# Minibinder design against the Thermococcus Cgi121-like subunit

The target is the Cgi121-like subunit of the KEOPS complex from Thermococcus.

Target sequence: MGGFEVIAVKVREAEKIVPKIGGDVQIVSAPCYEAVVHAAVLALRAFQRGTNRAKTLGGELLLRLSGRLQIKDAIKENGIKEGLNYLVIFDGGDPELKLKELGLRKANPVHCDPEKLKPLMEKSALVEAL

Starting binder sequence: NPPSEEEVREAMDEVYELVKDVLSASTAEEAERRLEKLEGGNLDEKLAEVLKFVRGDPRRVLYIVLSILQRAYGIDLSGVDADKVLEKVERERR

Co-folded model of the target and the binder:
């Protein structure tokens, strides 16, 4: 258990789930599982180092995944949407219980090779380096 | 004095070479372990290895790489001696 869990999930009615997520439990849309894992590692390290821009790990995950400076823009780009999403659990909670509470079913993750991740890391790193 | 897009792209190519093992990890625990290994290893040597084929100014690219590693990846750079890295790069490029 590194410091978070990432679970592919199928989302039908995103608006009904939005009030139930936030803080240390987030749902994001992304091209693949590895993009989410990478962004979650960056979010966790940002909090460990005190370089986080958001007040919560879920918010920081969205910033790191999207490369945006503001949460509203990050949500627009990588927030929960209908279809395949990734549930990210930072609070140590039981993944199966979280799925049940949110009314979500597991889905098969999409996987990326490192080459496909390179443009995504450039996007997030460019914002931080400037 | 901000970096150009070309300088950032070149620096990102080098950052990618340093972290591609982290990017390929299939679990959170493995990703964190690989990042900790990079942080705890001989980072000066790894930096010199990735910088020796840089087309631009190695000093400028190095400082951009360090900024990305610190600010994006949260890597502790207190043990990195930039002048030592650059000296090694110059030696190996001869």
């Amino acid at each position: 258990m590194g410091g978070f869990e990432v679970i592919a999930v199928k989302v039908r009615e995103a608006e009904k789930i939005v009030p139930k997520i936030g803080g240390d439990v987030q749902i994001v849309s992304a091209p693949c599982y590895e993009a989410v894992v990478h962004a979650a590692v960056l979010a966790l390290r940002a909090f460990q180092r005190g370089t986080n821009r958001a007040k919560t790990l879920g918010g920081e995950l969205l910033l790191r995944l999207s490369g945006r400076l503001q949460i509203k823009d990050a949500i627009k780009e990588n927030g929960i949407k209908e279809g395949l999403n990734y549930l990210v659990i930072f609070d140590g909670g039981d993944p199966e219980l979280k799925l049940k509470e949110l009314g979500l079913r597991k889905a098969n993750p999409v996987h990326c090779d490192p080459e496909k991740l390179k443009p995504l890391m450039e996007k997030s790193a460019l914002v931080e380096a400037l | 004095n901000p970096p150009s897009e070309e300088e950032v792209r070149e620096a990102m190519d080098e950052v990618y070479e340093l972290v591609k093992d982290v990017l390929s990890a299939s679990t959170a625990e493995e990703a964190e372990r690989r990042l900790e290994k990079l942080e705890g290893g001989n980072l000066d040597e790894k930096l010199a290895e990735v910088l020796k084929f840089v087309r631009g100014d190695p000093r400028r690219v190095l400082y951009i790489v360090l900024s990305i590693l610190q600010r994006a990846y949260g890597i502790d750079l207190s043990g990195v001696d930039a002048d030592k890295v650059l000296e090694k790069v110059e030696r190996e490029r001869r």

All structures and outcomes here are a prediction model's reading of the interface, not laboratory measurements.

## 1. V15A and L23Q

The mutant carrying V15A and L23Q is predicted to bind much more weakly than the parent sequence, the best design so far. In the binder's first helix, V15 grazes target M121, while L23 rests against target H38, L117 and M121. The mutant cannot be placed reliably. Either the smaller alanine or the polar glutamine could weaken this largely nonpolar contact.

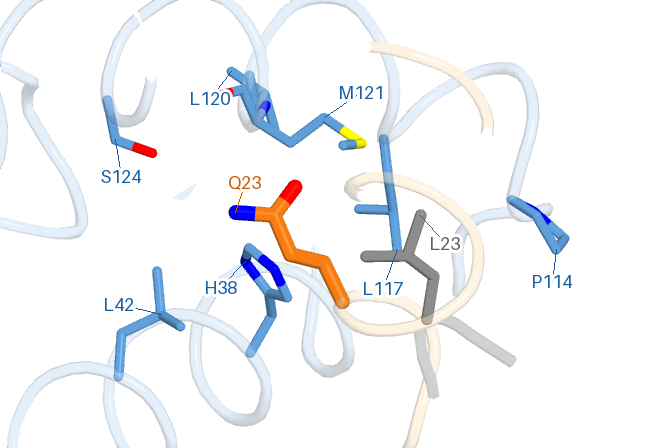
L23Q near target H38, L117 and M121, overlaid on the parent's pose, with the old side chain gray, the new one orange and target residues blue. Dashes in these pictures mark polar contacts in a single prediction; the description keeps to bonds found in a majority of the models.

## 2. V8I and A72R

Together, V8I and A72R give a large predicted loss. V8, in helix 1, touches target L126. A72, in helix 4, fits against target A125 and E128 and hydrogen-bonds through its backbone to target R64. Both changes add bulk, so crowding is plausible, but no dependable pose emerges and neither can be singled out.

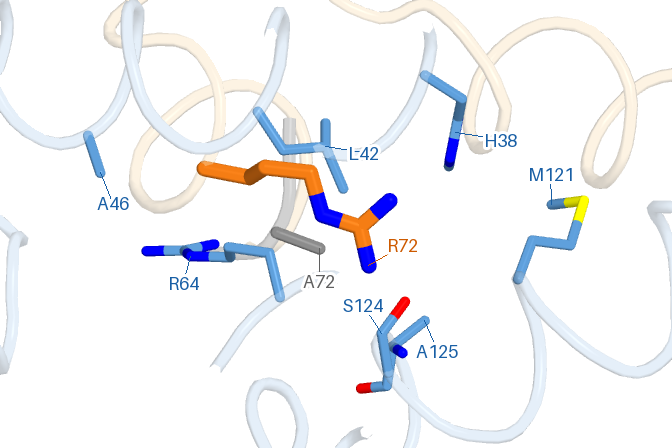
A72R near target R64, S124 and A125, overlaid on the parent's pose.

## 3. Y16D

Y16D is expected to hurt badly. The parent's tyrosine, in helix 1, covers target P114, K118 and M121 and hydrogen-bonds to target E115. The mutant's position is uncertain, but aspartate probably covers too little surface and brings negative charge near that glutamate.

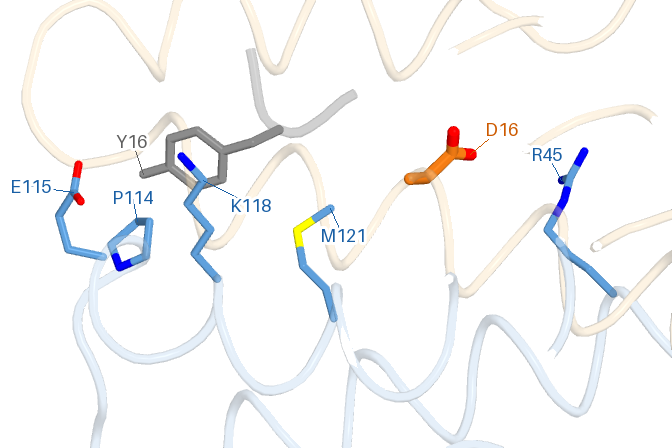
Y16D near target P114, E115, K118 and M121, overlaid on the parent's pose.

## 4. D13Y

The predicted effect of D13Y is strongly negative. D13, in helix 1, forms a salt bridge with target K118, although it also lies near the like charge of target E122. With tyrosine, no convincing complex forms, suggesting that the bridge is worth more than relief from the repulsion.

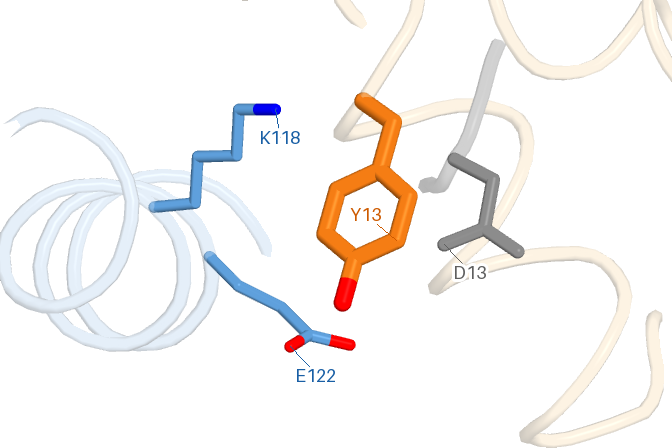
D13Y beside target K118 and E122.

## 5. M12F and V54S

Combining M12F and V54S brings a predicted gain, and this mutant becomes the parent sequence. M12, in helix 1, meets target M121, E122 and A125; phenylalanine keeps these and also reaches target K118. Position 54, in a binder loop, has no lasting target contact with either side chain.

Binder E5, V8 and R9 pick up contacts with target L126, A129 and E122, respectively, while binder E29 and I68 lose some. The broad ring may fill the surface better, though the effect of V54S cannot be separated out.

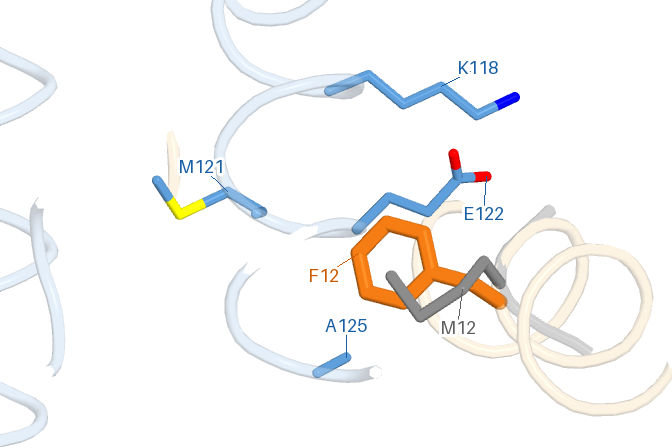
M12F against target K118, M121, E122 and A125.

## 6. S26F and A28D

With S26F and A28D, the binder is predicted to bind far more weakly. The backbone of loop residue S26 hydrogen-bonds to target Y33, and A28, in helix 2, touches target F4. The mutant has no trustworthy pose. Added bulk in the loop or charge beside the aromatic ring could be responsible.

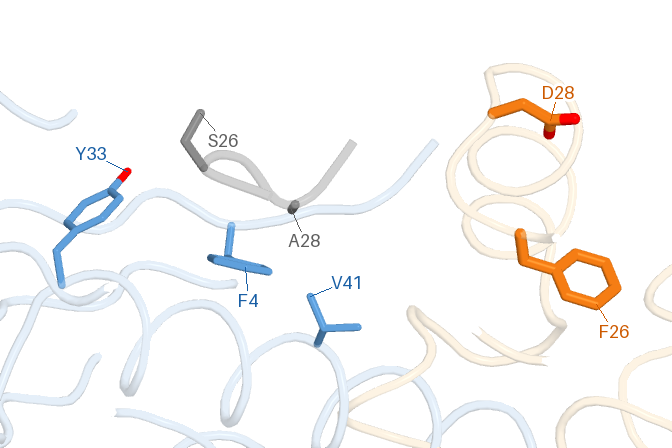
S26F and A28D near target F4, Y33 and V41, overlaid on the parent's pose.

## 7. K20D

A large predicted loss follows from K20D, and the mutant fails to settle on the target. K20, in helix 1, only brushes target P114, so its contacts do not explain this. Reversing the charge near target E115 may contribute.

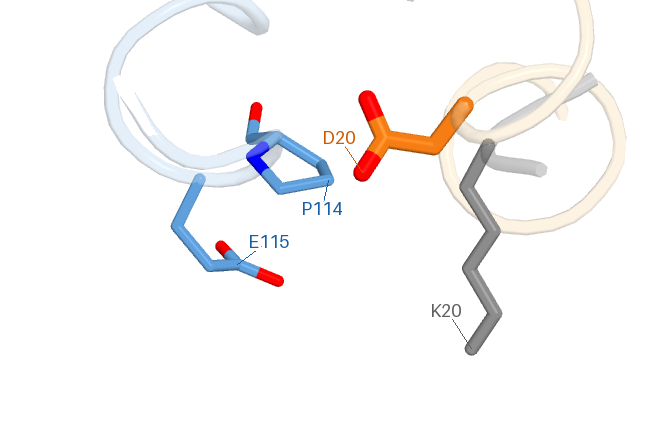
K20D near target P114 and E115, overlaid on the parent's pose.

## 8. A28D

On its own, A28D has a strongly negative predicted effect, again leaving the placement unresolved. Alanine offers target F4 a small nonpolar surface, whereas aspartate would probably have to shed water there without a compensating partner. This change could account for the outcome of mutant 6, so the effect of S26F remains unknown.

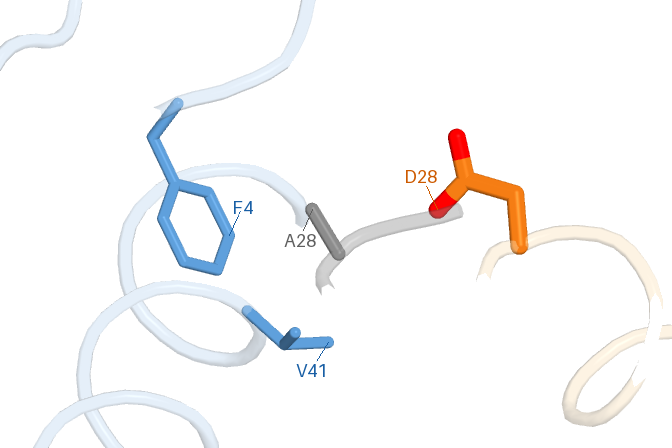
A28D near target F4 and V41, overlaid on the parent's pose.

## 9. E5W

E5W is expected to hurt considerably. Both side chains touch target L126 from the start of helix 1. With tryptophan, however, binder V8 loses target A129, and binder R9 loses both target L126 and its salt bridge to target E122. The bulky ring seems to disturb its neighbours without adding a partner.

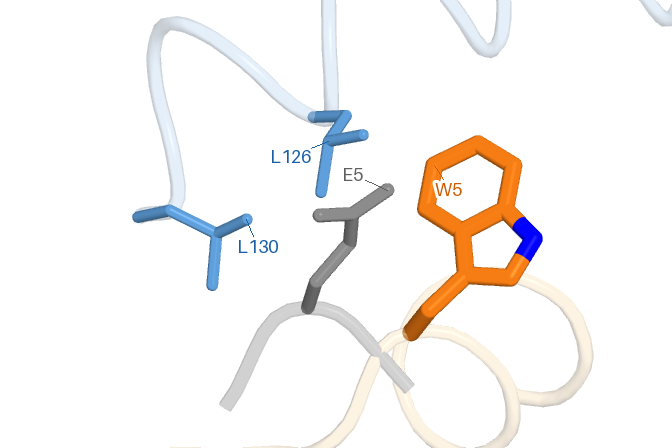
E5W beside target L126 and L130.

## 10. R9V

The R9V mutant is predicted to bind more weakly. R9, in helix 1, lies along target E122 and L126 and forms a salt bridge with the glutamate. Valine still touches E122 but loses the bridge and L126, and the hydrogen bond from binder S26 to target Y33 also disappears. Arginine's length and charge both appear useful.

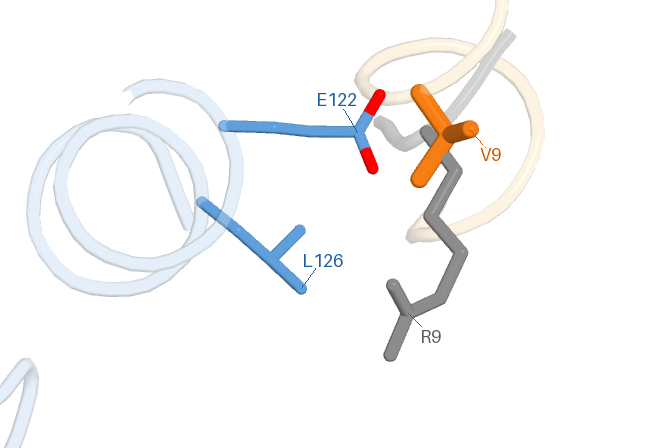
R9V beside target E122 and L126.

## 11. E39Y

For E39Y, the predicted effect is negative. E39, in helix 2, forms salt bridges with target R45 and R49, while tyrosine offers only a hydrogen bond to R45. Binder D13, S67 and I68 gain contacts as E5, V8 and R9 lose some. This exchange apparently does not repay the lost charge pairing.

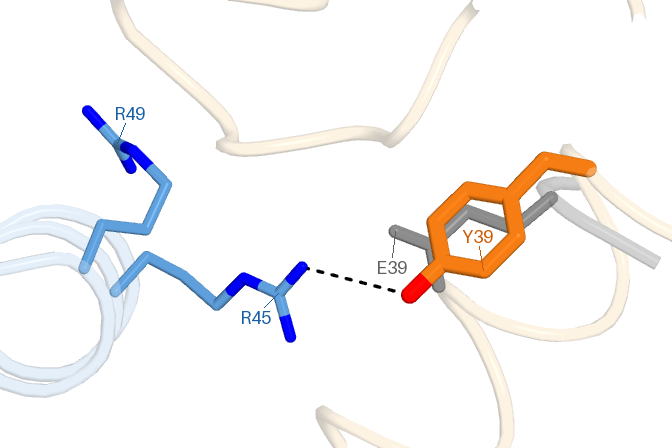
E39Y beside target R45 and R49.

## 12. R9I

R9I produces a large predicted loss, with no reliable binding arrangement. Like valine, isoleucine cannot replace arginine's salt bridge to target E122, and its branching near the backbone is less suited to a helix. The contacts do not show why it fares worse than valine.

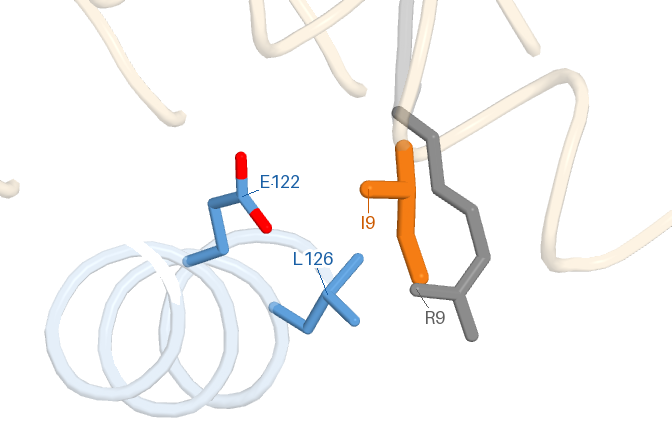
R9I beside target E122 and L126.

## 13. F12W

F12W leaves predicted binding about the same, so the parent sequence keeps F12. Tryptophan covers the same target residues, K118, M121, E122 and A125, and adds a hydrogen bond to the K118 backbone. Binder D13 is also no longer close to target E122. The site seems to accept either ring, with no clear reward for these extras.

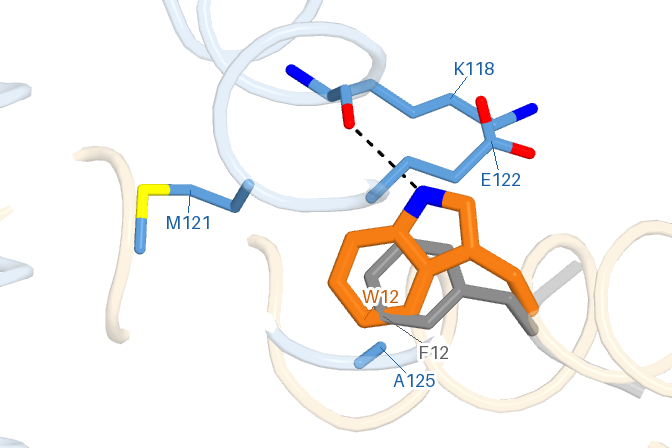
F12W against target K118, M121, E122 and A125.

## 14. G74Y

The predicted effect of G74Y is neutral, and it is not carried forward. This loop position hydrogen-bonds through its backbone to target R45 and R49 with either residue. Tyrosine adds side-chain contact with target R45, A46, R49 and R64, including a hydrogen bond to R64. Binder A72 loses its own bond to that arginine, which may offset the additions.

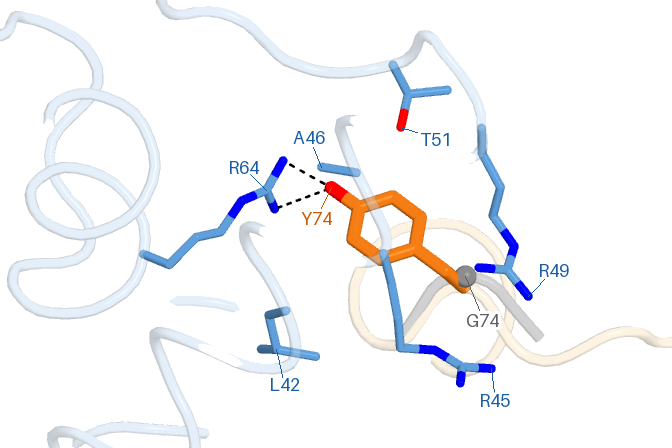
G74Y among target R45, A46, R49 and R64.

## 15. L23P

L23P is predicted to bind much more tightly and joins the parent sequence. Near the end of helix 1, proline keeps leucine's contacts with target H38, L117 and M121 and trades target P114 for E34. Binder Y16 loses target P114 and E115, and binder E5 loses target L126.

The contacts alone do not explain so large a gain. Proline often disrupts helices, but here its compact, rigid ring may set a backbone shape that suits the target.

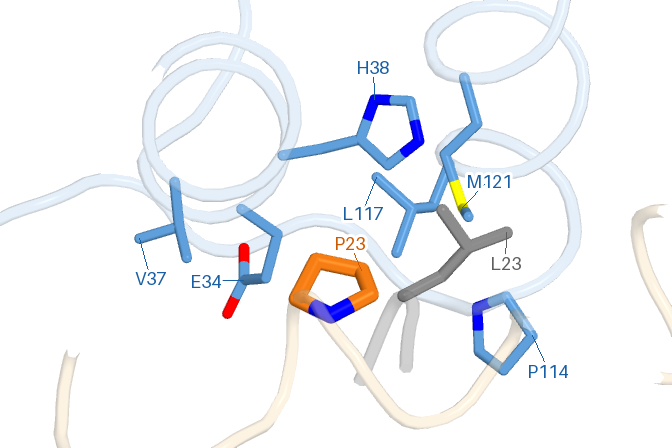
L23P among target E34, H38, L117 and M121.

## 16. P23Q and A72R

Pairing P23Q with A72R gives a large predicted loss. Glutamine keeps target H38, L117 and M121 and hydrogen-bonds to H38, but gives up target E34. Arginine trades target A125 for S124, forms a salt bridge with target E128 and adds a hydrogen bond to the backbone of target R64.

Elsewhere, binder E5 and R71 gain contacts, but binder Y73 loses its hydrogen bond to target H38 and binder V8 leaves target L130. The new polar bonds may not compensate for a poorer fit, though either change could be the cause.

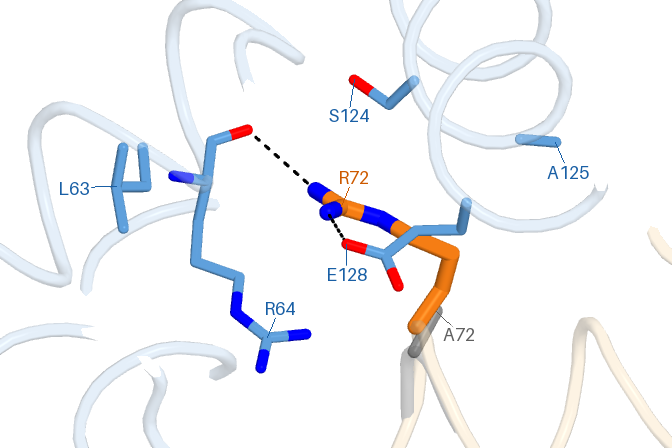
A72R among target R64, S124, A125 and E128.

## 17. A72L

A72L is expected to hurt, so alanine stays. Leucine retains target A125 and E128 and reaches target L42 and S124, but the backbone hydrogen bond to target R64 is lost. A larger side chain may shift helix 4 from its preferred position, which would also fit the A72R mutants.

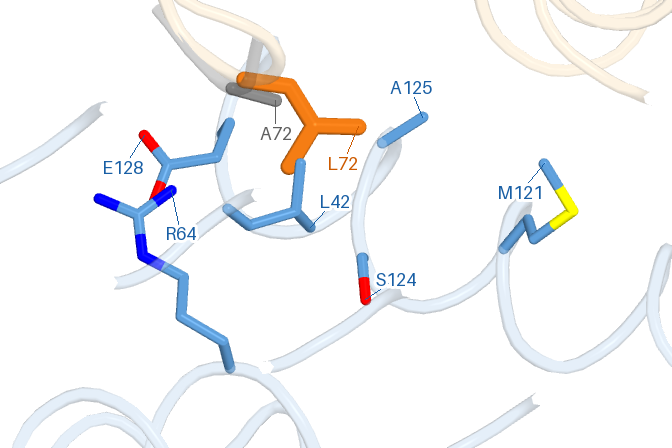
A72L among target L42, R64, S124, A125 and E128.

## The resulting design

The best design is mutant 15, carrying M12F, L23P and V54S. Its interface is modelled with confidence, and it is predicted to bind much more tightly than the starting binder.

Final binder sequence: NPPSEEEVREAFDEVYELVKDVPSASTAEEAERRLEKLEGGNLDEKLAEVLKFSRGDPRRVLYIVLSILQRAYGIDLSGVDADKVLEKVERERR

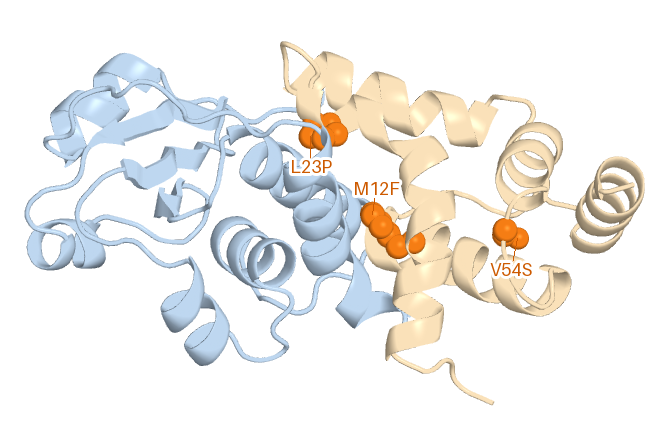
The final complex, with the target pale blue, the binder pale orange and side chains that differ from the start shown as orange spheres.

## What this target wants

The predictions favor nonpolar coverage of the target helix running from L117 to A129. On the binder, this means an aromatic residue at 12, tyrosine at 16 and proline at 23, all touching target M121, with V8 against target L126 and A129.

They also favor complementary charges: binder R9 with target E122, D13 with target K118, and E39 with target R45 and R49. Binder E32 also pairs with R45, though it is untested. Alanine is preferred at binder 28, beside target F4, and at 72, where the backbone bonds to target R64. Binder Y73 and G74 add hydrogen bonds to target H38, R45 and R49.

The predictions argue against removing the salt bridges at binder positions 9, 13 and 39, placing aspartate at 16, 20 or 28, and adding bulk at 5 or 72. Glutamine at 23 is suspect, but appears only alongside other changes. Extra contacts, as with W12 and Y74, do not by themselves bring a predicted gain.